The target is a bacterial anti-sigma factor antagonist, and the site is a mostly helical patch on its surface. The binder is a nanobody, numbered sequentially along its chain rather than by an antibody scheme.

Target sequence: MELSEKKAGKVTVLTLDGRLDASSATDFKDTIKRLIGNNEKFLVIDMKDVTFVDSTGLGGLISCLRNINKANGEIKISSLRDDVRAIFELTRLHSLFEIFHDEQTAVAHFED

Starting nanobody: EVQLVESGGGLVQAGGSLRLSCVASGIISSFGLHAWYRQPPGNERDWVATIIEDYTLYADSVKGRFTVSRDNAKNTLYLQMNSLEPEDTATYYCWDLFDQIWGQGTLVTVSS

Backbone model:
Amino acid sequence: MELSEKKAGKVTVLTLDGRLDASSATDFKDTIKRLIGNNEKFLVIDMKDVTFVDSTGLGGLISCLRNINKANGEIKISSLRDDVRAIFELTRLHSLFEIFHDEQTAVAHFED
Amino acid sequence: EVQLVESGGGLVQAGGSLRLSCVASGIISSFGLHAWYRQPPGNERDWVATIIEDYTLYADSVKGRFTVSRDNAKNTLYLQMNSLEPEDTATYYCWDLFDQIWGQGTLVTVSS
């Protein structure tokens, strides 16, 4: 899985490309820990190019939500593909996260 | 062909307990994310519980009474149902992330 970062005002947009699974969960969690350590705690996780998730990857996402909340930050998710969105809906994961259709909408909600 | 098979349903008195099992038949890799749903007679399927790794989520109507668990050595997901009420009467289904399929259901009837 490739990770890329960009800034949109106070918000850091972290784009995930590939599989959010057991092979990538550690790198994802380490990236979030680094961002928190740099006081970058307002995050959008853009998942438009996430093609596969497993339980380890989703567990990693939940762990990051908890760590961001502890840091008095906020994490939002954007651009879930239909098959990944179905997993979130069937499991009620969508009740844990603020999920937006696109990155721009998610970023805009930090400014209000 | 991979199939999920629920079992453990039956007739039970109010206040009683049942343990449901969900077993995958065929080739299976690992369990990490599962959901339980139930369909009361004449109604739509309602979410009951989700397990993701060590995280568990429960519908408010069952919280404190139902417990999900997993035995990876047996490729089996369990739903322990305690303090059953007539309102818990339904066909119970499991859903598995890896295969993205539903089981055939097991009927639970709770009599007063």

The site joins two stretches of the target, D54 to R66 and I87 to L96. At the start, the nanobody's CDR2 spans both, while CDR1, CDR3 and framework residues Y37 and W47 meet the second. Every structure and outcome here is computed, and nothing has been measured in a lab.

With I52T+Y55R+L97Y, predicted affinity falls sharply from the start. Binder I52 originally rests on target S55, L58 and L93, binder Y55 on G59, I62 and R66, and binder L97 on I87. The variant cannot be placed reliably, so its contacts offer no explanation.

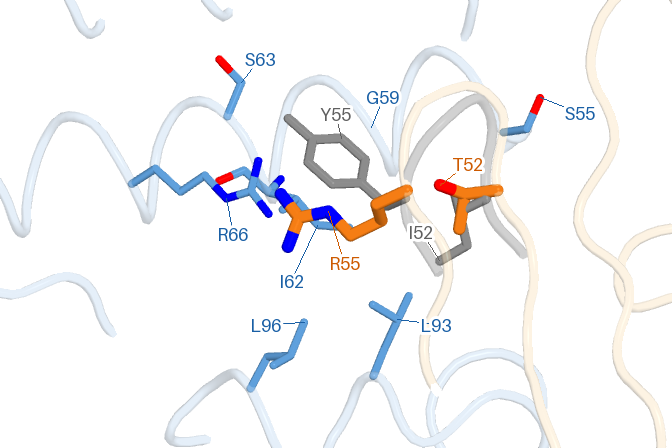
Y55R and I52T are overlaid on the earlier pose near target S55, I62 and R66, with old side chains gray, new ones orange and target residues blue. Dashes in these pictures mark polar contacts in a single prediction; some don't hold up in repeat predictions, and the text doesn't count them.

F98D, in CDR3, is predicted to be beneficial and is carried forward. The phenylalanine has no stable contact, whereas aspartate hydrogen-bonds to the backbone and side chain of target S55. Binder D54 also gains a salt bridge to target R66. These gains apparently outweigh the like charge of nearby target D54.

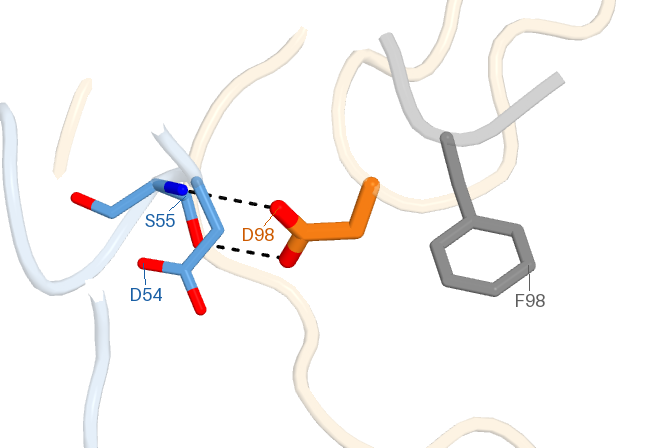
F98D is shown beside target D54 and S55.

L33R, in CDR1, is predicted to be neutral and is not kept. Leucine lies against target S55 and T91, while arginine finds no lasting partner. Binder H34 and I52 pick up contacts with those two residues, which may compensate.

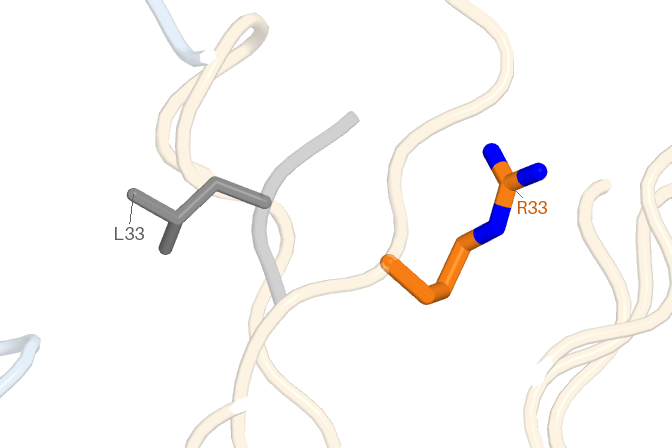
L33R is shown with the old binder overlaid on the new pose.

L57I leaves predicted affinity about the same, and leucine stays. Isoleucine at this CDR2 position keeps target L93 and L96 but loses R92, suggesting that the nonpolar contacts are the more useful ones.

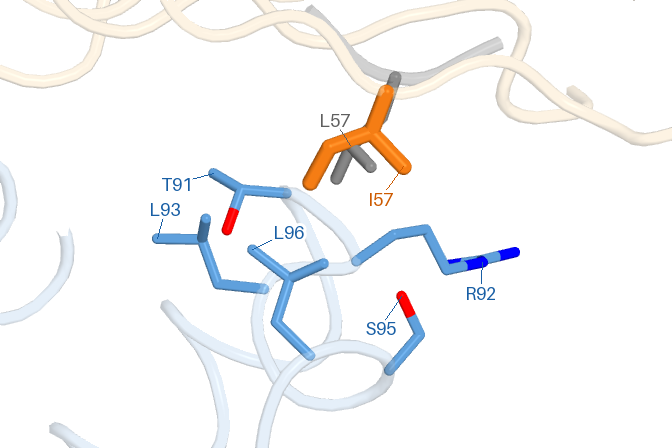
L57I is shown with target R92, L93 and L96.

E53F gives a better predicted binder and is adopted. In the best design so far, this CDR2 glutamate contacts only target G59, while phenylalanine covers target S55, T56 and G59. A flat ring probably suits the helix surface that glycine leaves open.

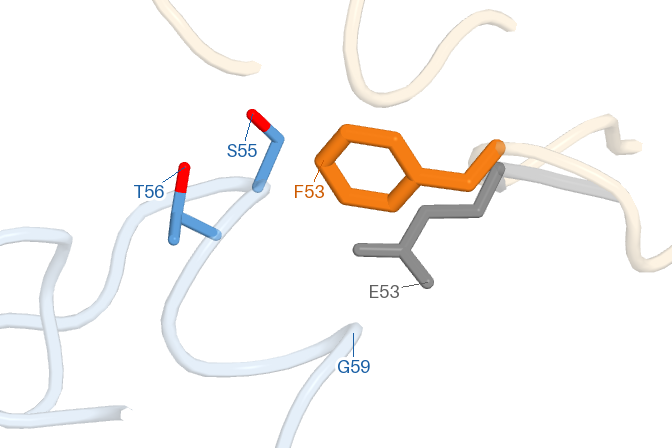
E53F is shown with target S55, T56 and G59.

The modelled interface deteriorates badly with I52F+Y55R+L97R. Beforehand, binder I52 meets target L58, G59 and I62, binder Y55 meets I62, R66 and L96, and binder L97 meets target D54, S55 and I87. No dependable pose emerges afterwards. A bulkier ring and two positive charges may fit this largely nonpolar surface poorly, but their effects cannot be separated.

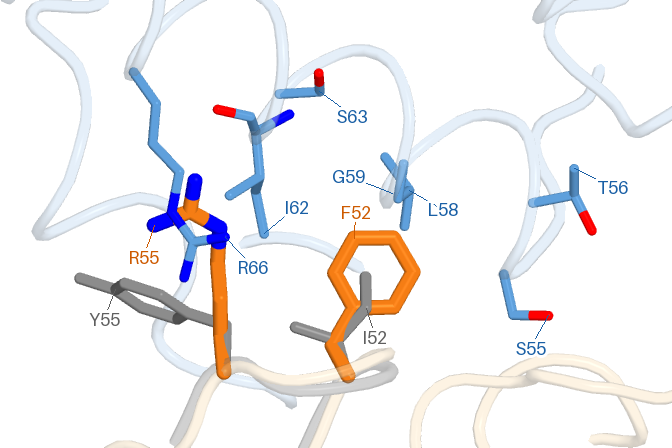
I52F and Y55R are overlaid on the earlier pose near target L58, G59, I62 and R66.

G32D+L33H+Y55H is a much poorer predicted binder. Position 32 loses its faint contact with target S55. Binder H33 hydrogen-bonds to S55 but leaves T91, and binder H55 hydrogen-bonds to R66 but leaves L96. The new polar bonds may not repay the lost packing, though the added charge could also be responsible.

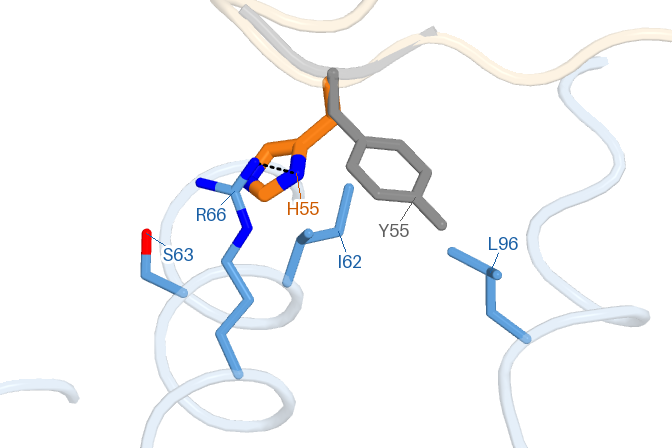
Y55H is shown with target I62, R66 and L96.

T50W+I52L+L97V is predicted to be strongly deleterious. Tryptophan keeps threonine's hydrogen bond to the target T91 backbone and adds packing on I62, L93 and L96. However, binder position 52 trades target G59 and I62 for S55, valine only grazes the target, and binder W102 loses target L90. The large ring may displace its neighbours, although no variant isolates it.

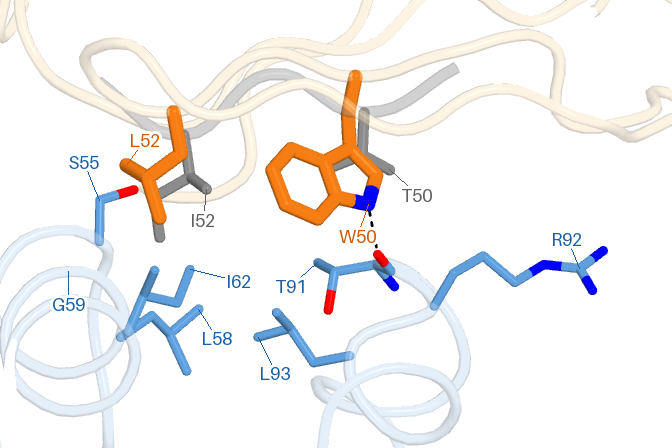
I52L and T50W are shown with target L58, I62, T91 and L93.

Y55R+L57F+D98E is far less likely to bind, by the model. Binder R55 brings positive charge close to target R66, and the salt bridge from binder D54 disappears. Binder F57 keeps target L96 but loses L93, while E98 preserves the hydrogen bonds to target S55. Repulsion at R66 is a plausible contributor.

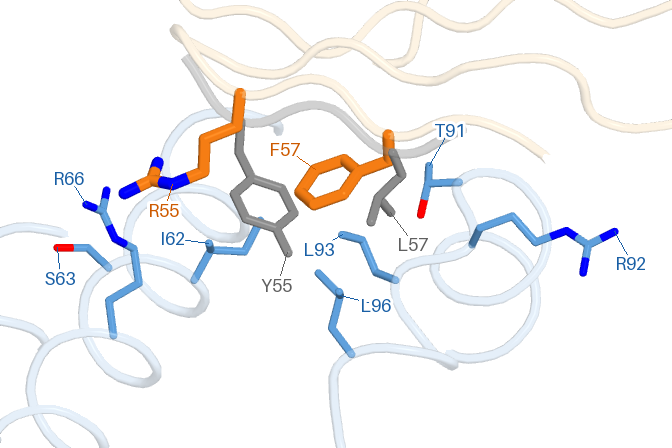
Y55R and L57F are shown with target I62, R66, L93 and L96.

With I52T alone, predicted affinity falls steeply. Isoleucine sits against target L58, G59 and I62, but threonine merely brushes I62 and L93, and neighbouring binder F53 loses target T56 and G59. A smaller, polar side chain seems unable to fill this hydrophobic spot or support the loop around it.

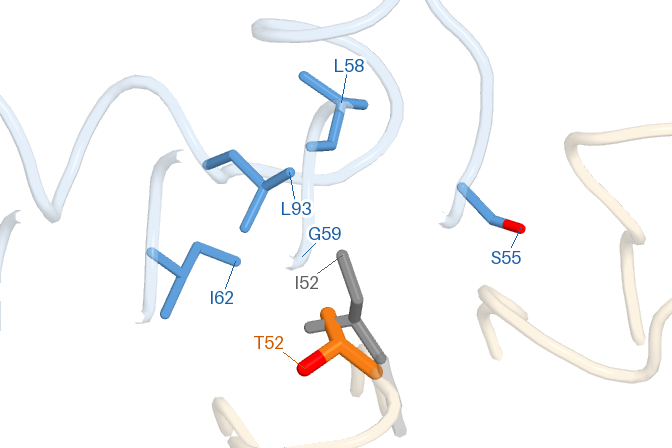
I52T is shown with target L58, G59, I62 and L93.

L33Q+L57W+L97N makes a far poorer predicted binder, with no trustworthy pose. The leucines it replaces touch target S55 and T91 from position 33, L93 and L96 from 57, and target D54, S55 and I87 from 97. Without new contacts to inspect, the cause stays open.

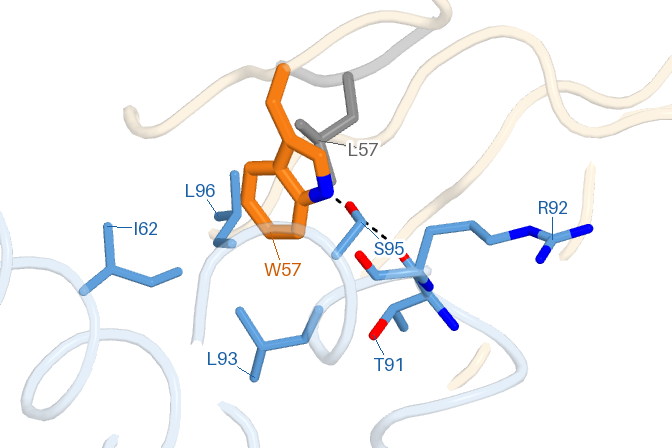
L57W is shown with target R92, L93 and L96.

L97E is predicted to be highly deleterious. Glutamate still reaches target I87 and hydrogen-bonds to the S55 backbone, but gives up leucine's packing on target D54 and S55. The likely cost is another negative charge near target D54 and binder D98, partly against a nonpolar side chain.

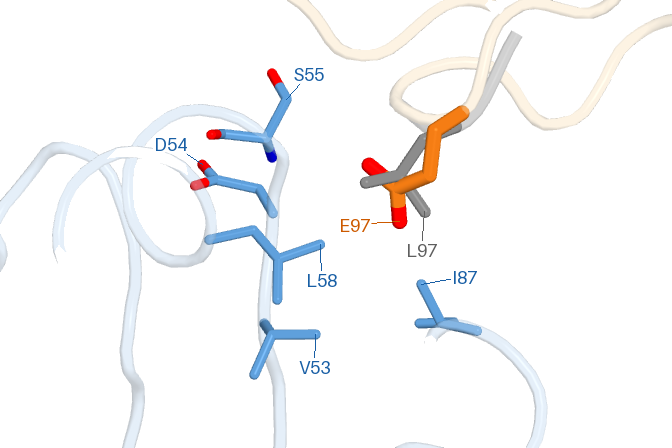
L97E is shown with target D54, S55 and I87.

Predicted affinity rises with G32N+Y55L+L57M, which becomes the best design so far. Asparagine hydrogen-bonds to target S55, which glycine hardly reaches, and methionine adds target R92 to L93 and L96. Binder L55 retains only target I62, so tyrosine's wider reach appears dispensable here. No single substitution can take the credit.

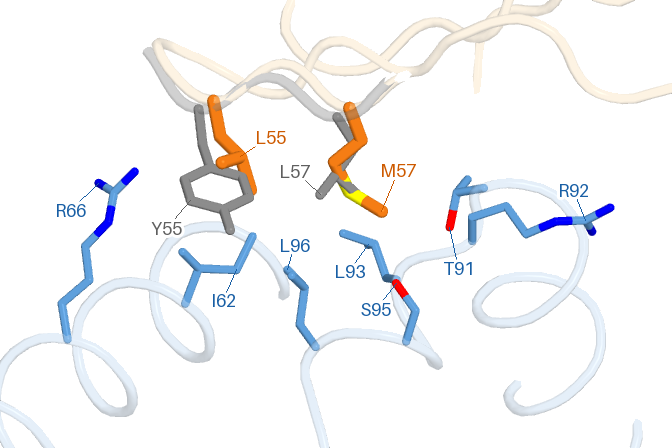
L57M and Y55L are shown with target I62, R92, L93 and L96.

With I52L+T56L+L97G, the modelled interface improves, and all three are carried forward. Binder L52 keeps target L58 and exchanges I62 for S55 and L93. Binder position 56 has no stable contact before or after, glycine gives up the packing at 97, and binder N32 loses its hydrogen bond. The contacts do not readily explain the gain, but leucine at 97 is evidently not required in this setting.

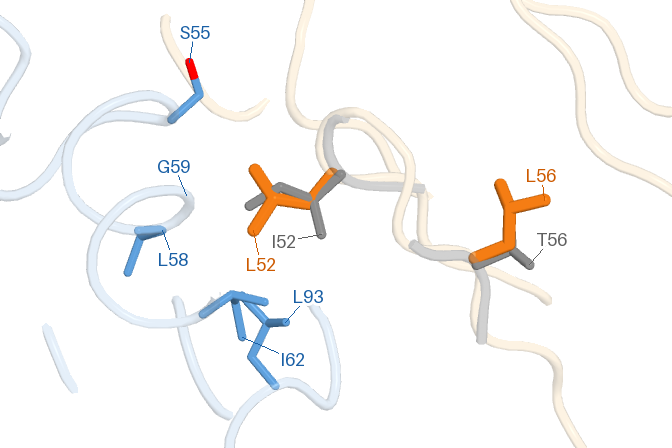
Binder substitutions I52L and T56L are shown with target S55, L58, I62 and L93.

L33R+T50M+D54N is much less likely to bind, by the model, and has no reliable pose. It replaces binder L33 and T50, which both rest on target T91, and removes the charge that pairs with target R66. Since L33R alone is neutral in an earlier background, suspicion leans toward the other two substitutions.

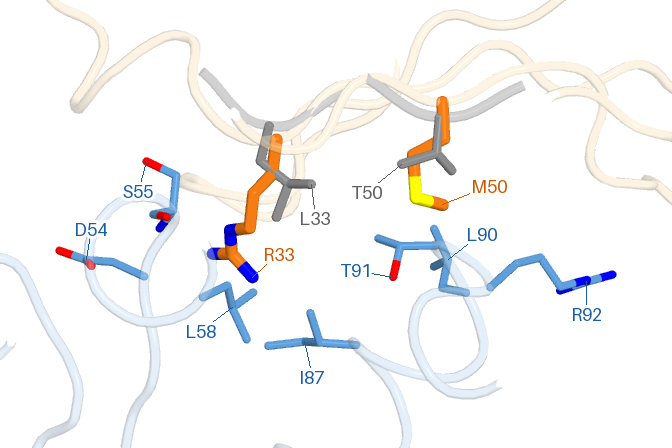
L33R and T50M are overlaid on the earlier pose near target S55, L90 and T91.

For L33G+T50Y+L55Y, predicted affinity falls a long way, and the binder's placement is uncertain. The old residues contact target S55, T91 and I62. Tyrosine at 55 is tolerated in earlier designs, so a gap at 33 or crowding at 50 is the likelier cause.

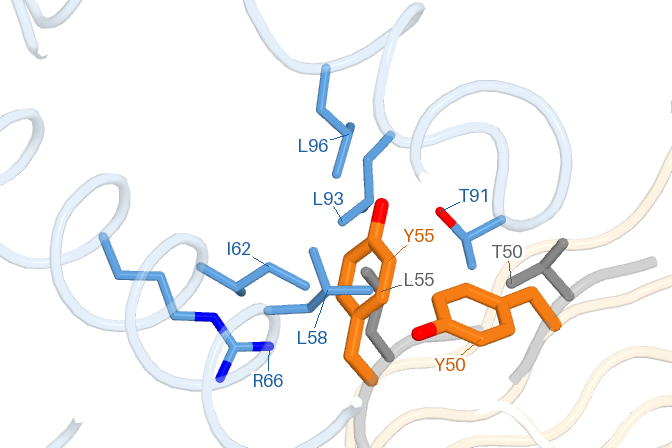
L55Y and T50Y are shown with target I62, R66 and T91.

The best design overall carries G32N+I52L+E53F+Y55L+T56L+L57M+L97G+F98D. It is a far better predicted binder than the start, and its interface is modelled with confidence.

Final nanobody: EVQLVESGGGLVQAGGSLRLSCVASGIISSFNLHAWYRQPPGNERDWVATILFDLLMYADSVKGRFTVSRDNAKNTLYLQMNSLEPEDTATYYCWDGDDQIWGQGTLVTVSS

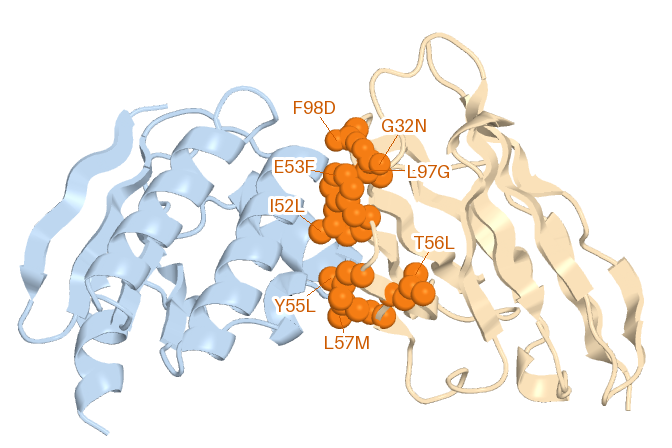
The whole final complex shows the target in pale blue and the binder in pale orange, with side chains that differ from the start as orange spheres.

The predictions favor a hydrophobic CDR2 laid across both stretches of the site. That means leucine or isoleucine at binder position 52 against target L58, phenylalanine at 53 over target S55, T56 and G59, leucine or tyrosine at 55 against target I62, and leucine, isoleucine or methionine at 57 near target L96.

Around this core, they favor aspartate at binder 98 to hydrogen-bond with target S55. The best design also keeps binder D54 paired with target R66 and binder T50 bonded to the target T91 backbone, though neither is varied alone. Binder Y37, W47, W95 and W102 cover target L90 and R92 and are never varied. Position 33 tolerates arginine, and 97 can do without a side chain in the final combination.

The clearest things to avoid, by the model, are a small polar residue at 52 and a negative charge at 97. Arginine at 55 and bulky residues at 50 appear only in much poorer predicted binders, but always alongside other substitutions, so those warnings are less certain.